Designing a minibinder for a calcium/calmodulin-dependent protein kinase

The target is a vertebrate calcium/calmodulin-dependent protein kinase. Its site is mainly a helical stretch where aromatic side chains sit among lysines and arginines, with an acidic patch nearby.

Target sequence: MPREVDGASWKKHADDIRDIYEFRDVLGTGAFSEVILAEEKTTHKLVAIKCIAKKALEGKESSIENEIAVLHKIKHPNIVALDDIYECGGHLYLIMQLVSGGELFDRIVEKGFYTERDASRLICQVLDAVKYLHDMGIVHRDLKPENLLYYSLEEDSKIMISDFGLSKMEGSGSVLSTACGTPGYVAPEVLAQKPYSKAVDCWSIGVIAYILLCGYPPFYDENDAKLFEQILKAEYEFDPPYWDDISDSAKDFIRHLMEKDPEKRFTCEQALQHPWIAGDTALDKNIHQSVSEQIKKNFAKSKWKQAFNATAVVRHMRRLQLGTSQDGPGPGQATSHGELLAPETSGDPHVGCCRDCCAESAPELPATRPPQL

Starting binder, 66 residues: QWRMGTPEETAADEKETLERFAELTSLQARELFRYVFDYGDAHGYTDEEIENPGFHLYQYRKYFGV

Predicted complex (target, then binder):
């Protein structure tokens, strides 16, 4: 039995988390955290573990601990469950449900057939989950495609929201928490350094819906200042030819979510009642080729950076396990006692439970398996 | 035998690397980077060289036989 400490019923204490879990791979990293694929030693159950440095919580311990206890109570079929929380050394370890169906964009590209109705059904699940969070007084604040993971490899698999509410714990304590969010998904009021509310999640869902129908983001510029200007002004268009076959109902739905004024913006409940979600206006025309081509083109750099960062962390961890501190260590000794690393600061949001959460499923590579070796 | 290119060559390599990378899933990308880092470490390349887009493009071509 893990020990309980501090009289708090929401967390457990362990002398060494690796006595309970075998750490296997890094699934993602952030400014003050990393997500690890792990196996519980006694049951062999695979889980995702989010490691958060307690130093990042300095001065906010009581408030953050209360929020974490609330997160532990969250139960929704489209939200990745938080099973347990451990305090160990200078870190909190959040034991999360592992999901195996892969990342949103990879699944869309692989489908071969994809319609507005598919996007509507996906967005409906997201809205239902976020409404549940909002009814509990929780704002996610970091909704983006990377936080939407399929539950299983089944063709009709449900979608899961990961990383809910956790961005608050990663050093958020001010109105300006954009350092933890991806700028292209952030509501105008957040960038304007105004107070924000549940409405920021509804804006982000609008951005995600936009991308699901065309394969490119509504706000994009390599220059951050120009990107922020677009978002602040809510300057987006439904560009031909990509939007020519998309229904007016879908466009109307998006306009109500990507509304600059948060008081006029749809709530999740209002969005759930829109004809594109609740009615029968989502089209069945196949838009897969156009959306897939645009996804590949427009998200390659982000995917490259996420894969690079995750792999670099694994490489760095292996160097520390081998007892060497410098580049190019020789083969390490057989004994490894994987030490937890402070996350490398990358500036990118973590890649949550992505396709790597399905490491037990042998994923296909595009070419012949390696001639190396 | 890869060697670090000029800044112009590196910029062109970055563009081509992103075009090729766009065809990979997230998992395939992670496996490719694992291969690139392992190869670079085994053959004495520096971190700067291993991070260079030209090195990635060279390794991509070897890994996929193109």
């Amino acid at each position: 039995m893990p020990r309980e400490v501090d009289g708090a019923s929401w967390k457990k204490h362990a002398d060494d988390i690796r006595d309970i879990y075998e750490f296997r791979d890094v699934l993602g990293t952030g400014a003050f955290s990393e997500v690890i694929l792990a196996e519980e030693k006694t049951t062999h159950k695979l889980v995702a573990i989010k490691c958060i440095a307690k130093k990042a919580l300095e001065g906010k311990e009581s408030s953050i601990e209360n929020e974490i206890a609330v997160l532990h109570k969250i139960k929704h079929p489209n939200i990745v469950a938080l099973d347990d929380i451990y305090e160990c050394g200078g870190h909190l370890y959040l034991i999360m449900q592992l999901v195996s169906g892969g990342e949103l964009f990879d699944r869309i590209v692989e489908k071969g057939f994809y319609t507005e109705r598919d996007a509507s059904r996906l967005i409906c699940q997201v809205l239902d989950a976020v409404k549940y969070l909002h009814d509990m007084g929780i704002v996610h604040r970091d909704l983006k495609p990377e936080n939407l993971l399929y539950y299983s490899l089944e063709e009709d698999s449900k979608i899961m929201i990961s990383d809910f509410g956790l961005s608050k714990m990663e050093g958020s304590g001010s109105v300006l928490s954009t350092a933890c969010g991806t700028p292209g998904y952030v509501a105008p009021e957040v960038l304007a350094q105004k107070p924000y509310s549940k409405a920021v999640d509804c804006w982000s869902i609008g951005v995600i819906a936009y991308i699901l129908l065309c394969g490119y983001p509504p706000f994009y510029d390599e220059n951050d200042a120009k990107l922020f200007e677009q978002i602040l002004k809510a300057e987006y268009e439904f560009d031909p030819p990509y939007w020519d076959d998309i229904s007016d109902s879908a466009k109307d739905f998006i306009r109500h979510l990507m509304e600059k004024d948060p008081e006029k913006r749809f709530t999740c409940e209002q969005a759930l009642q829109h004809p594109w979600i609740a009615g029968d206006t989502a089209l069945d025309k196949n838009i897969h080729q156009s959306v897939s081509e645009q996804i590949k083109k427009n998200f390659a750099k982000s995917k490259w950076k996420q894969a690079f960062n995750a792999t670099a962390v694994v490489r760095h961890m292996r160097r520390l396990q081998l007892g060497t501190s410098q580049d190019g260590p020789g083969p390490g000794q057989a004994t490894s006692h994987g030490e937890l690393l402070a996350p490398e600061t990358s500036g990118d949001p973590h890649v949550g439970c992505c396709r790597d959460c399905c490491a037990e499923s042998a994923p296909e590579l595009p070419a012949t398996r390696p001639p190396q070796l | 035998q890869w060697r670090m290119g000029t800044p112009e060559e590196t910029a062109a390599d970055e563009k081509e690397t992103l075009e090729r990378f766009a065809e990979l899933t997230s998992l395939q990308a992670r496996e490719l980077f694992r291969y690139v880092f392992d190869y670079g470490d085994a053959h004495g390349y520096t971190d700067e060289e291993i991070e260079n887009p030209g090195f990635h493009l060279y390794q991509y071509r070897k890994y996929f036989g193109v």

Every structure and binding effect here is a computational prediction rather than a laboratory measurement. Each round makes substitutions in the binder and compares the result with the parent sequence, the best design so far.

Binder A22, in helix 1, rests against target K296. Does the A22F variant hold onto the target as well as before? Prediction: No, it holds on far less well. Phenylalanine still meets K296, but the binder shifts and its E23 loses a salt bridge to that lysine. The ring may be too bulky here.

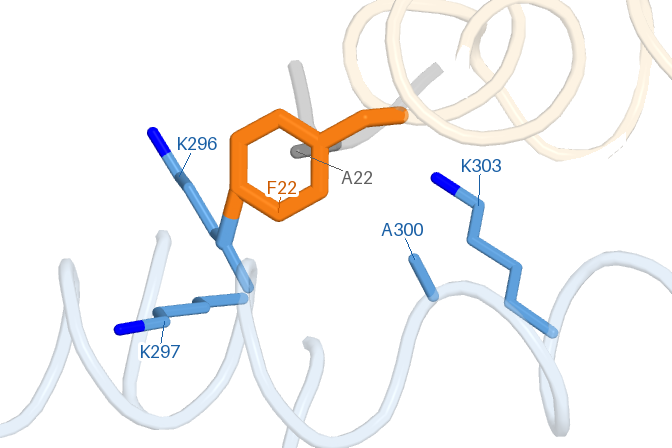
A22F near target K296, A300 and K303, with the old side chain gray, the new one orange and target residues blue. Here and below, any dashes link polar atoms that lie close in one sampled model; the description keeps to bonds found in a majority of the models.

Binder L27 and D38, in helix 2, make no steady target contact. Does L27F/D38G help, hurt or do nothing? Prediction: It hurts badly. No reliable bound arrangement emerges. Glycine may destabilize the helix, but the effects of the two substitutions cannot be separated.

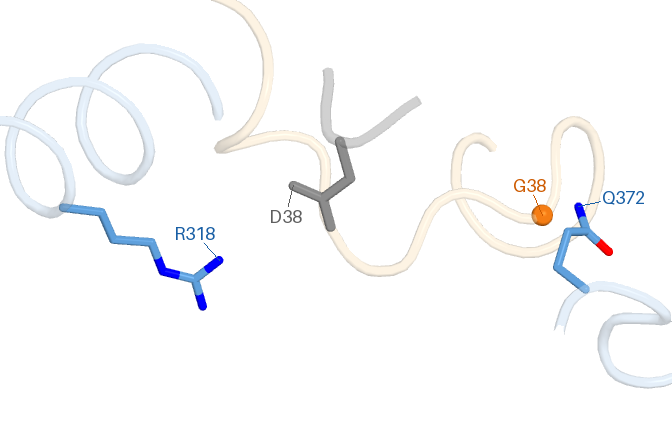
D38G near target R318 and Q372, with the variant laid onto the parent's pose.

Binder E14, in helix 1, grazes target K301, while F37 in helix 2 packs against target F308, T311, A312 and R315. What happens to binding with E14D/F37A? Prediction: It gets weaker. D14 has no steady contact, A37 reaches only R315, and binder H56 leaves F308. Lost packing is a plausible cause, though E14D may contribute.

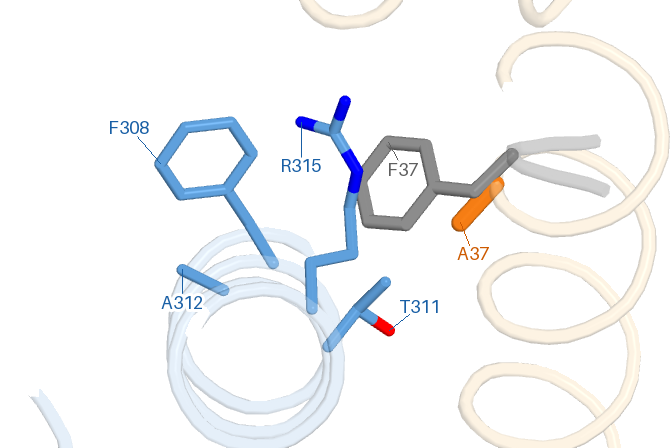
F37A beside target F308, T311, A312 and R315.

Binder R30, in helix 2, hydrogen-bonds to the backbone of target V26. Is R30N tolerated without loss of affinity? Prediction: No, affinity drops. Asparagine only brushes target G28 and A307, and is probably too short to make arginine's bond.

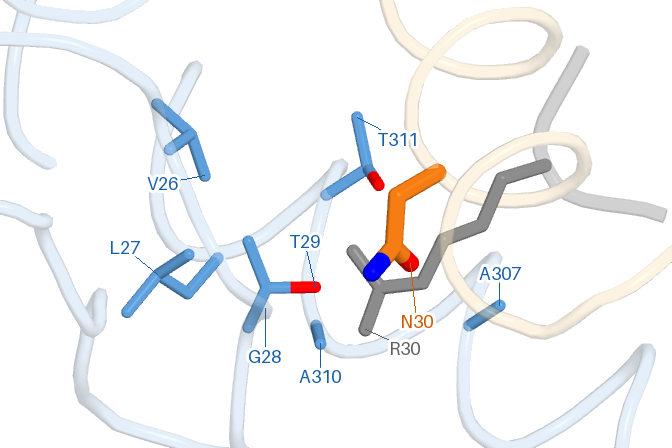
R30N with target V26, G28 and A307.

Binder R34, in helix 2, sits near the like charge of target R318, and E51 in helix 3 packs against target F308. Is R34D/E51I likely to harm binding? Prediction: Yes, severely. D34 hydrogen-bonds to target T311 and I51 still meets F308, but the binder moves and its H56 loses F308. Removing an apparent repulsion is not enough, and neither substitution can be blamed alone.

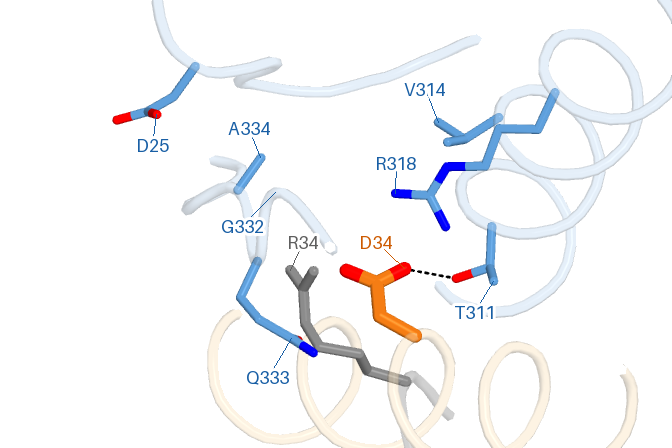
R34D near target T311, V314 and R318.

Binder S26, early in helix 2, hydrogen-bonds to target E103 and D106, also engaging D106 through its backbone. Could S26N weaken the interaction? Prediction: Yes, it likely does. Asparagine keeps only a side-chain bond to D106. Serine's compact hydroxyl seems to fit this acidic patch better.

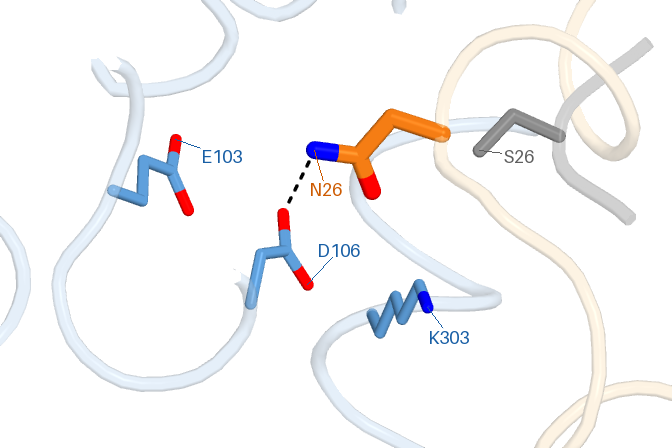
S26N with target E103, D106 and K303.

Binder T25, in a loop, lightly touches target D106 and E110, and R30 bonds to target V26. Does T25F/R30P hold on as well as the parent sequence? Prediction: No, far less well. The binder docks differently, with F25 against target F105, V109, I295, K296 and F299, and P30 just grazing T311. Proline gives up arginine's bond and may distort helix 2, although F25 could also drive the move.

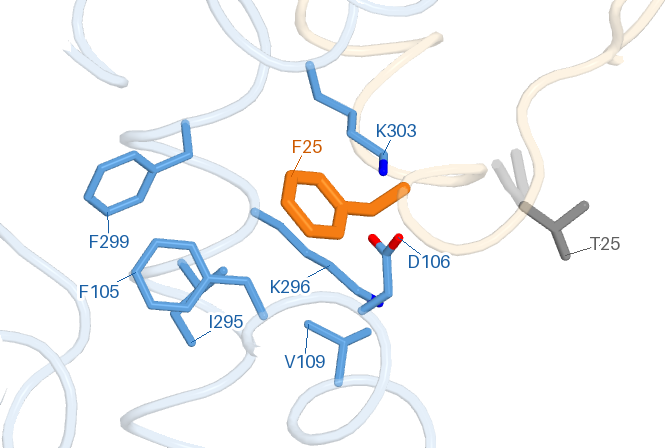
T25F near target F105, V109, I295 and F299, with the old binder laid onto the new pose.

Binder L27 has no lasting target contact. Is L27Q helpful, harmful or neutral? Prediction: Roughly neutral. Glutamine finds no partner either, so the interface seems not to need a hydrophobic residue here.

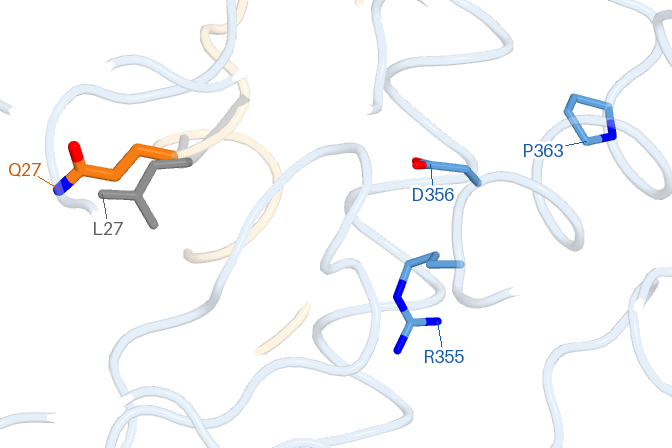
L27Q with target R355, D356 and P363.

Binder E31, in helix 2, also lacks a steady partner. What does E31R do to binding? Prediction: Binding weakens. R31 stays out of contact, while binder D38 gains a salt bridge to target R318 and binder H56 loses F308. Extra positive charge may suit this basic site poorly, but direct contacts offer no explanation.

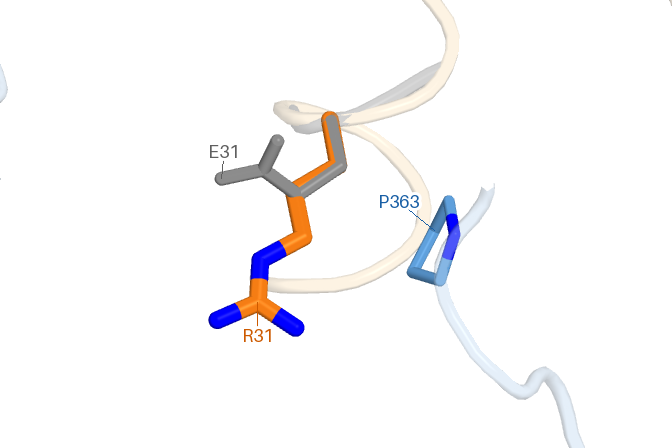
E31R near target P363, with the old binder laid onto the new pose.

Binder F33, in helix 2, packs against target W304, A307, F308 and T311. Is F33Y tolerated without loss of affinity? Prediction: Yes, and affinity even improves. Tyrosine keeps that packing and adds a hydrogen bond to W304, while binder E14 and T17 settle against the same tryptophan. Closer engagement of W304 probably helps. F33Y joins the parent sequence.

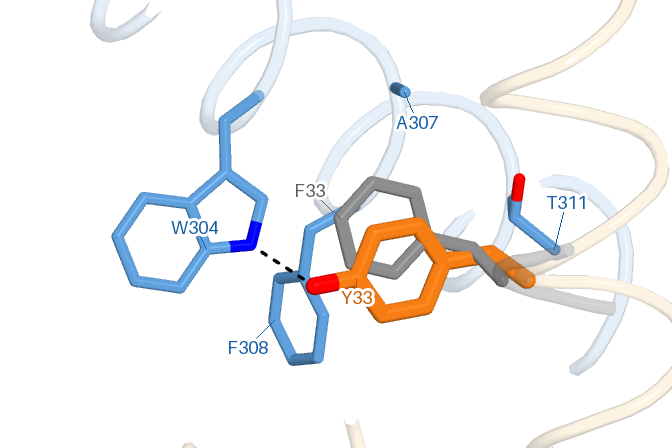
F33Y among target W304, A307, F308 and T311.

Binder F21, in helix 1, packs against target W304 and bonds through its backbone to K303. Is F21I likely to be harmful? Prediction: No, likely beneficial. Isoleucine preserves both interactions and also packs against K303. The smaller, branched side chain may nestle better between them. F21I is carried forward.

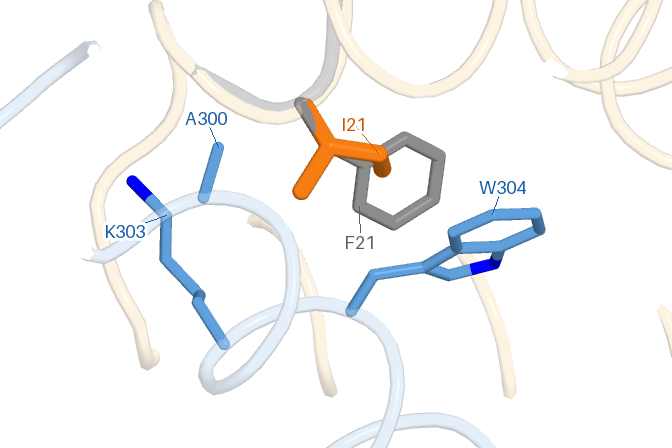
F21I beside target A300, K303 and W304, with the old binder laid onto the new pose.

Binder T17, in helix 1, leans on target W304, and Y33 hydrogen-bonds to it while packing against W304, A307, F308 and T311. Could T17V/Y33M weaken the interaction? Prediction: Unlikely; it should strengthen it. Both new residues keep the packing. Tyrosine's bond disappears, but binder H56 now bonds to W304 and binder A29 meets target K303. Nonpolar valine and flexible methionine may fit better around the tryptophan, though the credit belongs to the pair. Both enter the parent sequence.

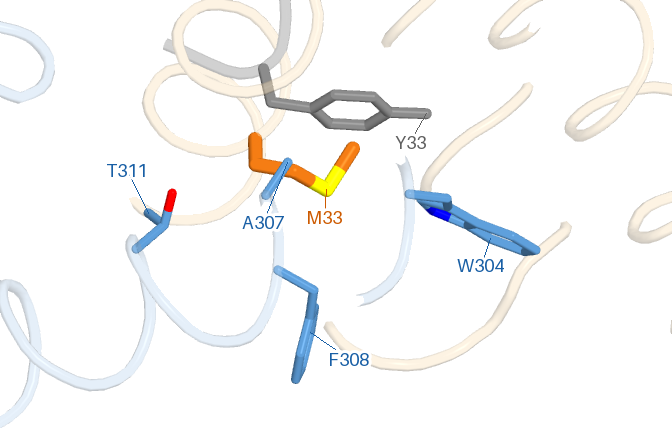
Y33M among target W304, A307, F308 and T311.

Binder Y35, in helix 2, has no steady target contact. Does the Y35N variant hold on as well? Prediction: No, its grip is weaker. N35 makes no contact either, but binder H56 loses its bond and packing with target W304, and binder Y60 meets that residue instead. Y35 may support the fold that positions H56.

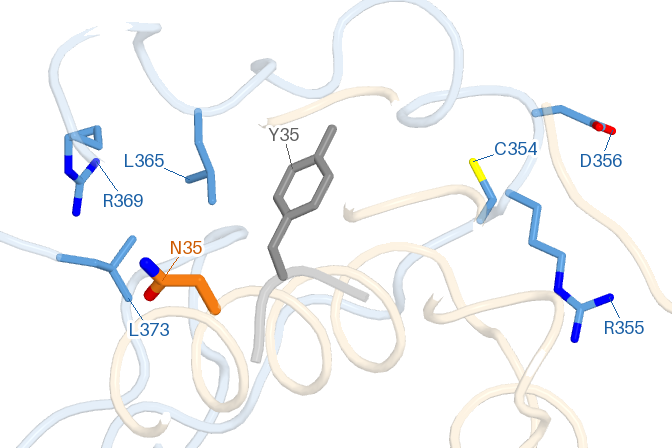
Y35N with target C354, R355 and D356.

Binder Y39, further along helix 2, is likewise without a regular partner. Does Y39D help, hurt or leave things alone? Prediction: It is about neutral. Aspartate makes no steady contact and the binder stays put, suggesting this position matters little to the interface.

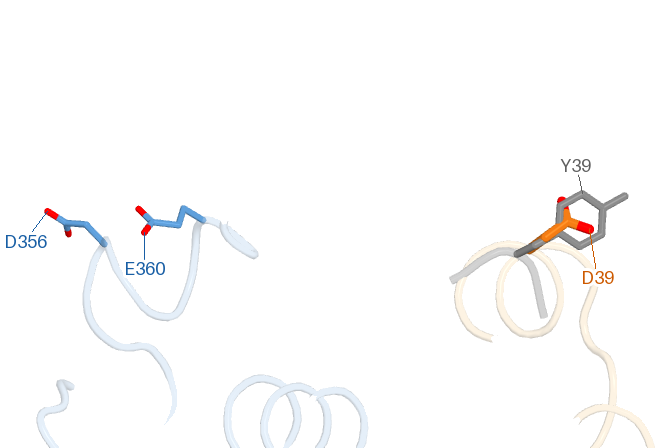
Y39D near target D356 and E360.

Binder R34 now skims target T311, and F37 packs against target F308, T311, A312 and R315. What happens to binding with R34Y/F37D? Prediction: It is roughly unchanged. Y34 packs against target V26, A310, T311 and V314, and D37 forms salt bridges with target R315 and R355. These gains may offset the lost phenylalanine packing and binder D47's lost bridge to R315. The parent sequence stays.

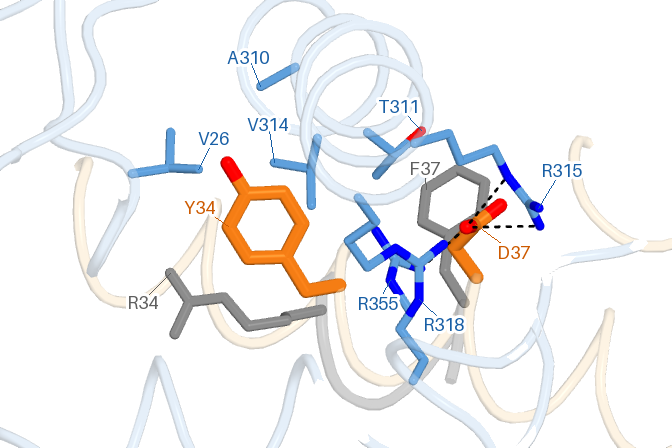
R34Y/F37D with target V26, A310, T311, V314, R315 and R355.

The best design overall is T17V/F21I/F33M relative to the start. It is predicted to bind far better, with a confidently modelled interface.

Final sequence: QWRMGTPEETAADEKEVLERIAELTSLQARELMRYVFDYGDAHGYTDEEIENPGFHLYQYRKYFGV

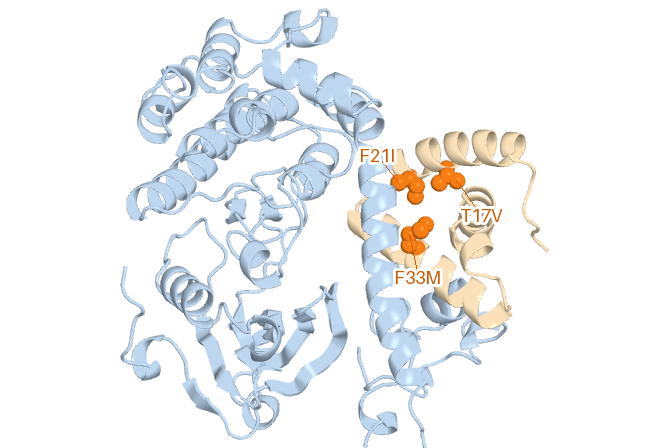
The final complex, with the target pale blue, the binder pale orange and side chains that differ from the start as orange spheres.

The predictions favor a close, largely nonpolar fit around target W304 and F308. Binder V17, L18, I21 and M33 supply aliphatic packing against W304, while H56 touches both rings and hydrogen-bonds to the tryptophan. Binder F37 covers F308 and its neighbors; replacing it breaks even only in the R34Y/F37D pair.

Around that core, the models favor a small residue at binder position 22, serine at 26 for target E103 and D106, and arginine over asparagine at 30, although R30 ends up packing against target A307 instead of bonding to V26. Acidic binder residues meet the target's positive charges: E23 pairs with K296, D41 with R315, and D47 with R315 and R319.

The predictions argue against bulk at 22, arginine at 31, asparagine at 35 and, less certainly, glycine or proline within helix 2. Binder positions 27 and 39 accept the polar replacements tried, but lacking a target contact does not make a position safe to change. Above all, avoid disturbing H56: every variant that pulls it off W304 or F308 is predicted to bind less well.